A histidine on an arginine- and lysine-bearing helix is the most distinctive residue of the site considered here on the tyrosine recombinase XerC from Erysipelotrichales. All structures are computer models, and all effects on binding are predicted from those models rather than measured.

The target sequence is: MRCIEAIREFKTYLTLEKGRSENTVISYIDDLTQLMDYLHKEMIEEITQEDISSYLAYGHDHYSASSMQRKMVAFRQFSKYLMREGIMTTNMMEAFDLPKQSEKLPETVSLQEVAQVLASITGDEPVDHRDACMIALLINSGLRVSEMVHLKVSDVNFHARTLDVIGKGDKERIIPLDEITLKQIKNYLYNDRPELNKEGSLLLFVGKYGKPISRENFYRILNNRAQASGVKTHFTPHKLRHTFATTLLEENADLRSIQELLGHSDISTTTIYTHVNHAKIKKDYTKYHPGSKRRT

The starting design, an 86-residue minibinder, is: MDKEKLEKVIAYVEKHKDEFKEIIEKNEGDVDKALDELHAFVDDQGELDDYEVYGILELRFEDYLESGDDTYEGFIEFLKEKLEEL

Here is the predicted structure of the unmutated complex.
């Protein structure tokens, strides 16, 4: 099949079967046309993995990392299409990782920035201590905000040093907590929560007057505390959860253990974590906590 | 949820249709990966400086993807339905 014909059929596929926007279709076709202009090959079956490797090396010096990432997506979609239609028997993109985006990666939250936010919470009111406790718990446990705001006092086992969490799909998991985090929860429970919990809620974290804290309310709390600290990075609960997972991988926690702590049941949903170091992931995760001085 | 701020979210998502379509559909139901790419795009682009608008975008995006849906058109419909509820 001629390369021009294969691209035309792929354009039709993207438009009619996949329902992609006109701008997306044009972008994919432009990326494929630039590849074919570089290769100077007439027949699609002549394209090799070495040809793709040569173009990626060329593109590294001529395109931005984000542009190369978009091209790689287009090339993968095209290769999958060619295999589905029986035009190619091999995946020409099989051996290629996506290029790293720019050295200016999307802003991530560092442990140092989290420490700066926590240190900036200098008020002595119950809500100040609660907010510090909630932020510290997120960074040291990897909880979803939805899980944290629904925690009950009874979910904390101070003797076993664990937290019982019921996630999506009613899946229960047990999260080990470090001594510093447990002490902070205990101090909040004894010294602050009684002043807030006027309605007798069973929830661990309560708002003023004992009302539940919504995800939206916590997002606002986190954002306000981060802004008051002077950190330049935009804090979100998802970024804190990402920082927890990355910290565990850097401390050589195994991938299966990280998935259990995060409440993922599908190993594929954590594929970004497999790129760190596969050999380092085999260590016992029950001995690691990201908030421990021993683990940073 | 503020109606005016949700309208700003919808306008932003429509303005950047191709980027949102790529983020939603490229990640094949991996919610955490899609959220990473959302933050990468929004932070790099820099237009969305209202923290409540950013928060509404993130939480609605997460809610949509966790429902198991995986299309841009579905996400826009989801946001417009939420607007009508206000």
């Amino acid at each position: 099949m001629r390369c021009i014909e294969a691209i035309r059929e792929f354009k039709t596929y993207l438009t009619l079967e996949k329902g992609r926007s006109e701008n997306t279709v044009i972008s994919y076709i432009d990326d494929l046309t630039q590849l074919m202009d570089y290769l100077h090959k007439e027949m699609i079956e002549e394209i090799t993995q070495e040809d793709i490797s040569s173009y990626l090396a060329y593109g590294h010096d001529h395109y931005s990392a984000s542009s190369m990432q978009r091209k790689m997506v287009a090339f993968r979609q095209f290769s999958k299409y060619l295999m589905r239609e029986g035009i190619m028997t091999t995946n020409m993109m099989e051996a290629f990782d996506l290029p790293k985006q720019s050295e200016k990666l999307p802003e991530t939250v560092s442990l140092q920035e989290v420490a700066q936010v926590l240190a900036s919470i200098t008020g002595d009111e119950p809500v100040d201590h609660r907010d510090a406790c909630m932020i510290a718990l997120l960074i040291n446990s990897g909880l979803r905000v939805s899980e944290m705001v629904h925690l009950k006092v009874s979910d904390v086992n101070f003797h076993a040093r664990t937290l019982d969490v019921i996630g999506k799909g009613d899946k229960e998991r047990i999260i080990p907590l470090d001594e510093i985090t447990l002490k902070q929860i205990k101090n909040y429970l004894y010294n602050d929560r009684p002043e807030l919990n006027k309605e007798g809620s069973l929830l661990l974290f309560v708002g003023k007057y004992g009302k539940p804290i919504s995800r939206e309310n916590f997002y606002r709390i986190l954002n306000n505390r981060a802004q008051a600290s002077g950190v330049k990075t935009h804090f979100t609960p998802h970024k804190l959860r990402h920082t927890f997972a990355t910290t565990l991988l850097e401390e050589n926690a195994d991938l299966r253990s990280i998935q259990e702590l995060l409440g993922h049941s599908d190993i594929s949903t954590t594929t970004i974590y497999t790129h760190v170091n596969h050999a380092k992931i085999k260590k016992d995760y029950t001995k690691y906590h990201p908030g421990s001085k021993r683990r940073t | 949820m503020d109606k005016e701020k949700l309208e700003k979210v919808i306008a932003y998502v429509e303005k950047h249709k191709d980027e949102f379509k790529e983020i939603i559909e490229k990640n094949e139901g991996d919610v955490d990966k899609a959220l990473d790419e959302l933050h990468a795009f929004v932070d790099d682009q820099g237009e969305l400086d209202d923290y409540e608008v950013y928060g509404i975008l993130e939480l609605r995006f997460e809610d949509y993807l966790e429902s198991g849906d995986d299309t841009y058109e579905g996400f826009i419909e989801f946001l417009k339905e939420k607007l009508e509820e206000l």

Binder helix 3 lies against that histidine, target His238, and its neighbor Lys239. Helix 4 meets target Arg215, Glu216, Tyr219 and His234, while helix 2 reaches target Arg20 and Ser21. Each variant is made from and compared with the current lead, initially the starting design.

Lys26Glu, in helix 2, is predicted to leave binding about the same. The lysine rests against target Val73, whereas the glutamate only grazes Val73 and Arg76, and the binder shifts. Reversing the charge produces no salt bridge with the arginine, and the mutation is not kept.

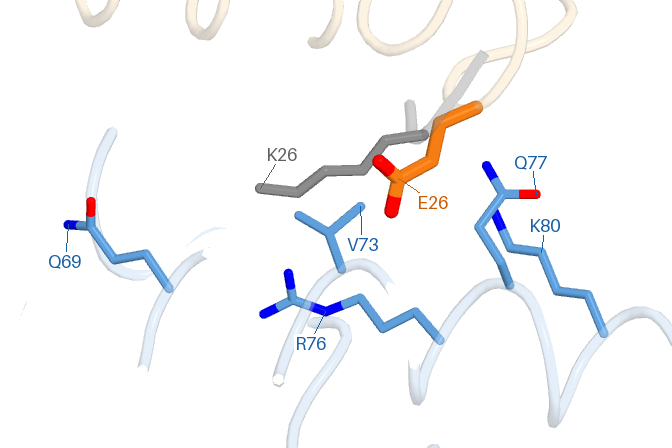
Lys26Glu is shown with the old side chain in gray, the new one in orange and target residues, including Val73 and Arg76, in blue. These views use one predicted model apiece and draw its polar contacts as dashes; the discussion ignores those that don't recur across predictions.

The helix 4 pair Glu52Asp and Glu62Arg is predicted to bind worse. In the current lead, Glu52 only brushes target Arg220, and Glu62 has no stable partner. The variant cannot be placed reliably on the target, so contacts do not explain the loss or assign it to either mutation. Both are dropped.

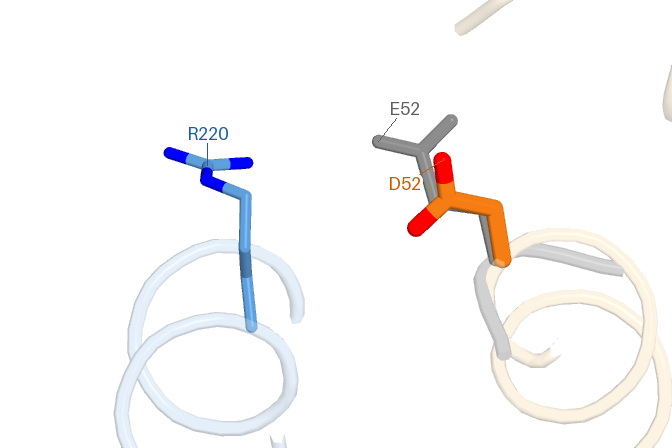
Glu52Asp is shown beside target Arg220.

Gly55Asp, also in helix 4, is predicted to stabilize the complex greatly. Glycine hardly reaches target Tyr219, but aspartate lies against it and hydrogen-bonds to target His234. As the binder resettles, its Asp36, Tyr54 and Glu58 gain contacts with target His242, Thr236 and His238, respectively. A short side chain that accepts hydrogen bonds appears to suit the space between the tyrosine and histidine rings. This variant becomes the current lead.

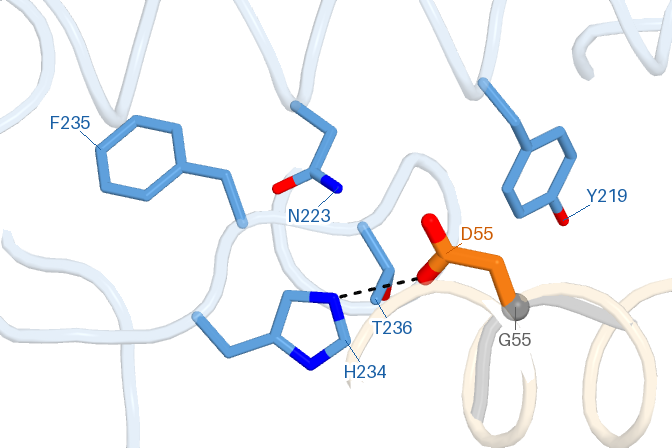
Gly55Asp is shown with target Tyr219, Asn223, His234 and Thr236.

For Lys33Ala, in helix 3, the computed effect is roughly neutral. Neither side chain holds a contact with the target, which fits the lack of response to removing the charge. The current lead is unchanged.

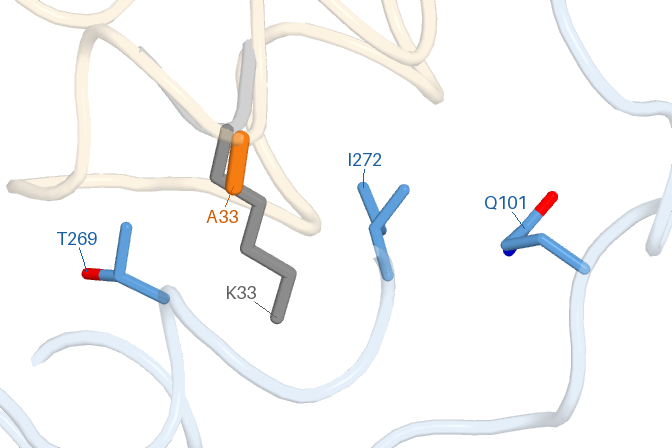
Lys33Ala is shown with target Gln101, Thr269 and Ile272.

Together, Tyr51Ser and Tyr54Ser in helix 4 are computed to be highly unfavorable. Both tyrosines lean on target His234, with Tyr51 also meeting target Asn223 and Tyr54 meeting target Thr236. With serines, no dependable binding arrangement emerges. Losing both rings probably removes too much packing surface, although their separate contributions are unresolved. The pair is discarded.

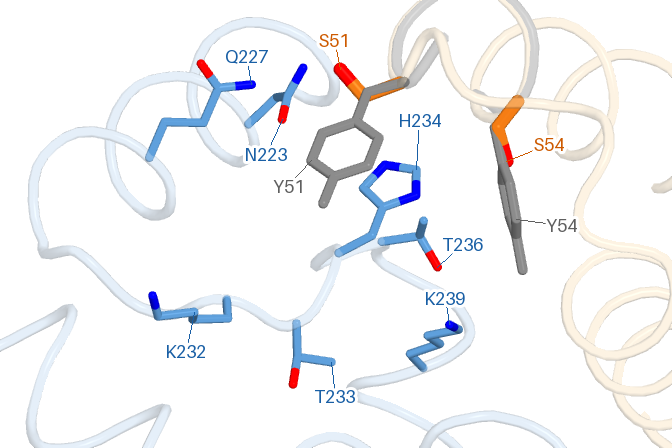
Tyr51Ser and Tyr54Ser are shown with target Asn223, Gln227, His234 and Thr236.

Asp55Gly in helix 4, combined with the loop mutation Asp69Glu, is predicted to destabilize the complex severely. Returning to glycine removes the hydrogen bond to target His234 and most of the contact with Tyr219, and binder Glu58 loses its hold on target His238. Position 69 has no steady partner with either residue. Given the effect of Gly55Asp alone, the reversion is the likely cause, and neither mutation is kept.

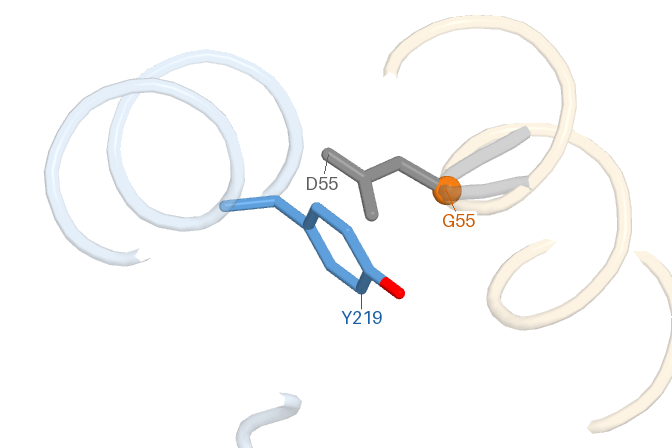
Asp55Gly is shown beside target Tyr219.

A variant carrying Glu25Gln in helix 2 and Glu62Asp in helix 4 is predicted to bind worse. Glu25 has no persistent contact in the current lead, and glutamine merely skims target Gln69 and Val73. Shortening Glu62 ends its faint contact with target Arg144 and Tyr219, and binder Glu58 no longer packs against target His238. Weaker attraction to a basic surface may contribute, but these small changes do not clearly explain the result. The current lead stands.

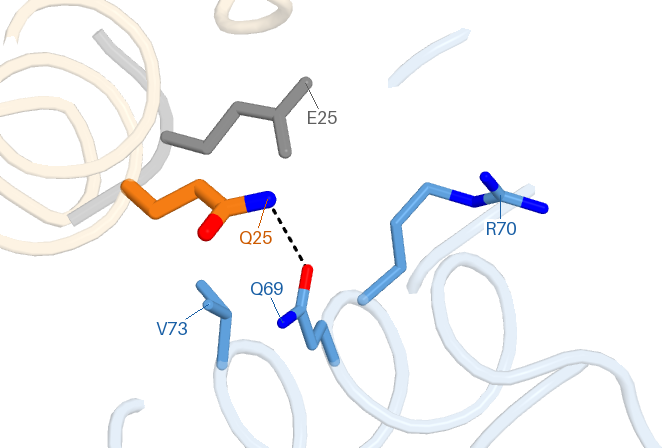
Glu25Gln is shown with target Gln69, Arg70 and Val73.

Leu59Val, in helix 4, is computed to be strongly unfavorable. Leucine nestles against target Arg215, Glu216 and Tyr219, whereas the placement of the valine variant is uncertain. Valine is shorter, branches next to the backbone and is less suited to helices, so lost reach and poorer helix geometry are both plausible causes. Leucine is retained.

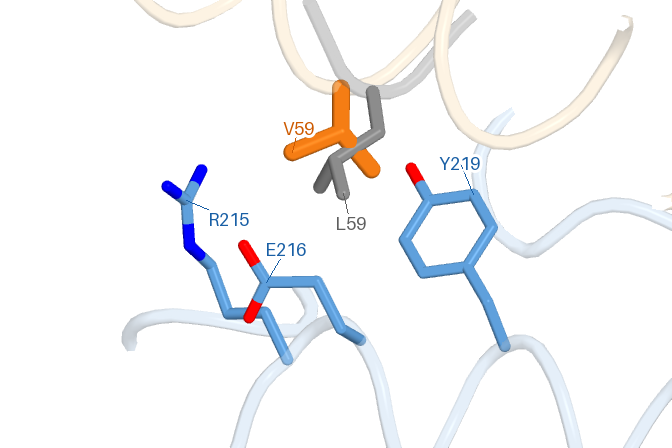
Leu59Val is shown with target Arg215, Glu216 and Tyr219.

With Asp43Arg in helix 3, the design is predicted to bind far worse. Aspartate forms a salt bridge with target Lys239 and a hydrogen bond to the backbone of target Glu107, despite lying near that residue's negative charge. Arginine makes neither interaction and only glances off target Leu105, Pro106 and Glu107, while binder Ala40 comes away from Pro106. The aspartate's interactions seem to outweigh the nearby repulsion, and it stays.

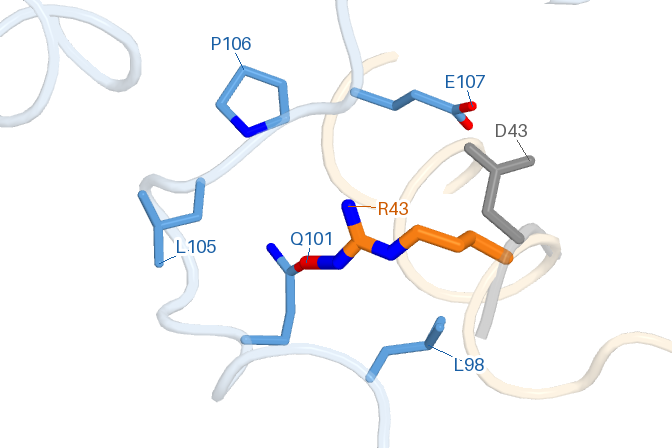
Asp43Arg is shown with target Leu105, Pro106 and Glu107.

Ala40Asn, one turn away in helix 3, is predicted to destabilize the complex markedly. Alanine sits against target Pro106, while asparagine instead hydrogen-bonds to the backbone of target Lys104. The binder moves, its Asp36 loses a hydrogen bond to target His242, and its Glu58 disengages from target His238. The new polar contact apparently comes at the expense of more useful ones, and the mutation is set aside.

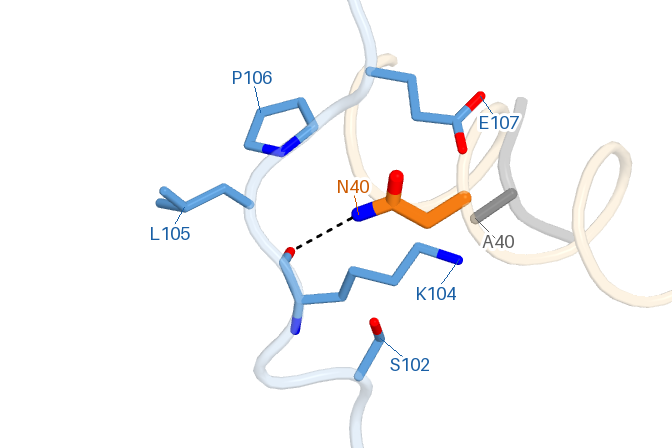
Ala40Asn is shown with target Lys104, Leu105 and Pro106.

Lys21Ala in helix 2 and His39Asn in helix 3 are jointly computed to be favorable. Position 21 has no lasting contact in either the current lead or the variant. Binder His39 touches target His238 and Lys239, and the smaller asparagine keeps only the lysine contact, while a shift lets the backbone of binder Asp36 hydrogen-bond to target His238. Helix 3 may fit more easily with less bulk, but neither mutation is tested alone. Both enter the current lead.

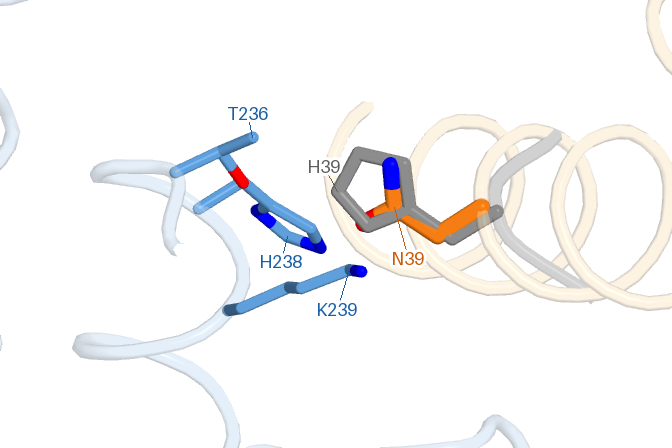
His39Asn is shown with target Thr236, His238 and Lys239.

The loop variant Asp70Asn is predicted to bind about as well as the current lead. Neither residue engages the target steadily. Binder Lys17 and Asp18 gain hydrogen bonds to target Gly19 and Ser21, respectively, as the binder shifts, but these bring no clear computed benefit. The mutation is not adopted.

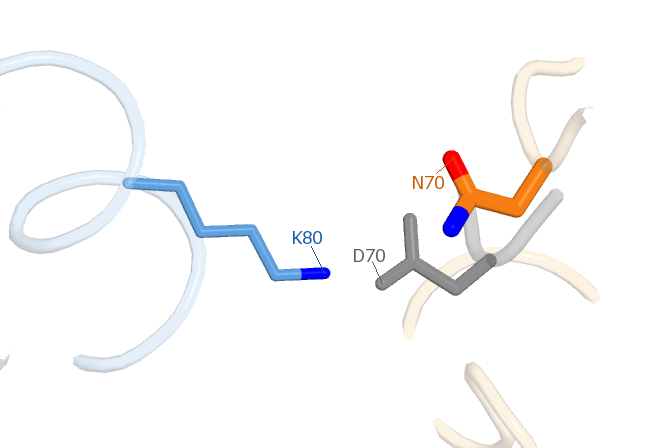
Asp70Asn is shown with target Lys80.

Ala40Phe, in helix 3, is predicted neither to stabilize nor to destabilize the complex appreciably. Phenylalanine preserves the packing against target Pro106 and extends it to Thr108. Since a large ring is tolerated, the penalty for asparagine here probably reflects polarity rather than size. Alanine remains in the current lead.

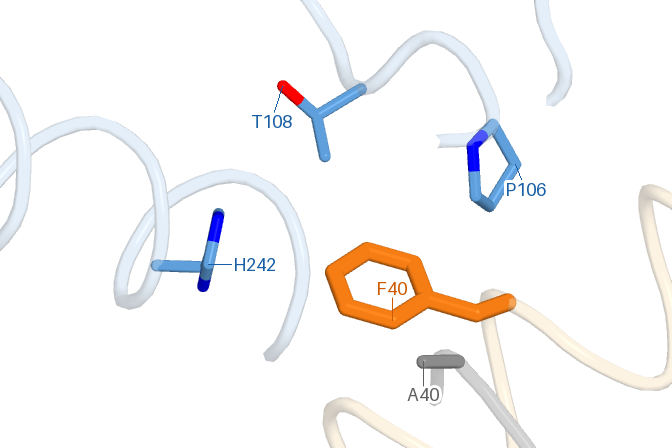
Ala40Phe is shown with target Pro106, Thr108 and His242.

The helix 4 variant Asp55Ala is predicted to bind much worse. Alanine still rests on target Tyr219 but cannot hydrogen-bond to His234, and binder Glu58 loses its hydrogen bond to that tyrosine. Taken with the glycine results, this suggests that packing alone is insufficient and that the carboxylate matters. Aspartate is kept.

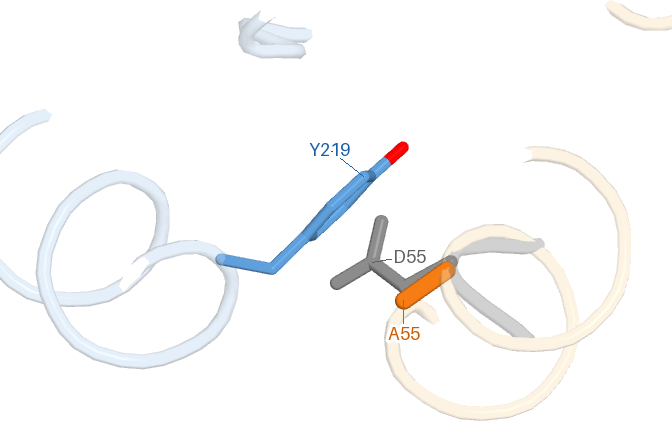
Asp55Ala is shown beside target Tyr219.

Combining Lys33Ala in helix 3 with Tyr51Thr in helix 4 is predicted to stabilize the complex. Tyr51 packs against target Asn223, Gln227 and His234, whereas threonine hydrogen-bonds to the two amides and still touches the histidine. The binder also shifts, bringing its Lys17 and Asp18 into new polar contacts with target Lys18, Arg20 and Ser21. Position 33 again has no steady partner, and Lys33Ala alone is neutral in an earlier lead, so threonine is the likelier source of the gain. Both mutations are carried forward.

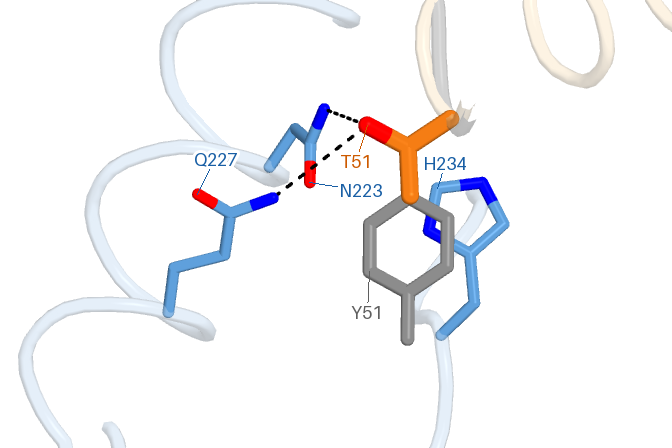
Tyr51Thr is shown with target Asn223, Gln227 and His234.

This last variant is the best design overall and is predicted to bind far better than the starting design, with a confidently modelled interface. It carries Lys21Ala, Lys33Ala, His39Asn, Tyr51Thr and Gly55Asp.

Its sequence is: MDKEKLEKVIAYVEKHKDEFAEIIEKNEGDVDAALDELNAFVDDQGELDDTEVYDILELRFEDYLESGDDTYEGFIEFLKEKLEEL

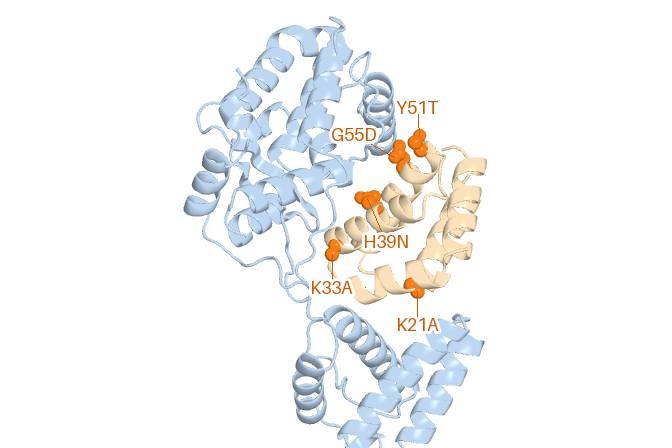
The final complex is shown with the target in pale blue, the binder in pale orange and the side chains that differ from the start as orange spheres.

Against this target, the predictions favor an acidic binder face with close packing around target Tyr219, His234 and His238. On binder helix 4, they favor aspartate at 55 to span the tyrosine and His234, and leucine at 59 to cover target Arg215, Glu216 and Tyr219. Threonine at 51 appears to suit the amides of target Asn223 and Gln227 when binder Tyr54 remains in place. On helix 3, they favor aspartate at 43 opposite target Lys239, a nonpolar residue at 40, whether small or large, and asparagine at 39, at least alongside alanine at 21. Binder Asp32, Asp36 and Glu58 surround target His238 in the final model, although none is tested by mutation.

The predictions disfavor glycine or alanine at binder position 55, valine at 59, arginine at 43, asparagine at 40 and serines at both 51 and 54. More generally, they favor preserving the contacts around target Tyr219 and His238, since a new hydrogen bond elsewhere need not improve computed binding.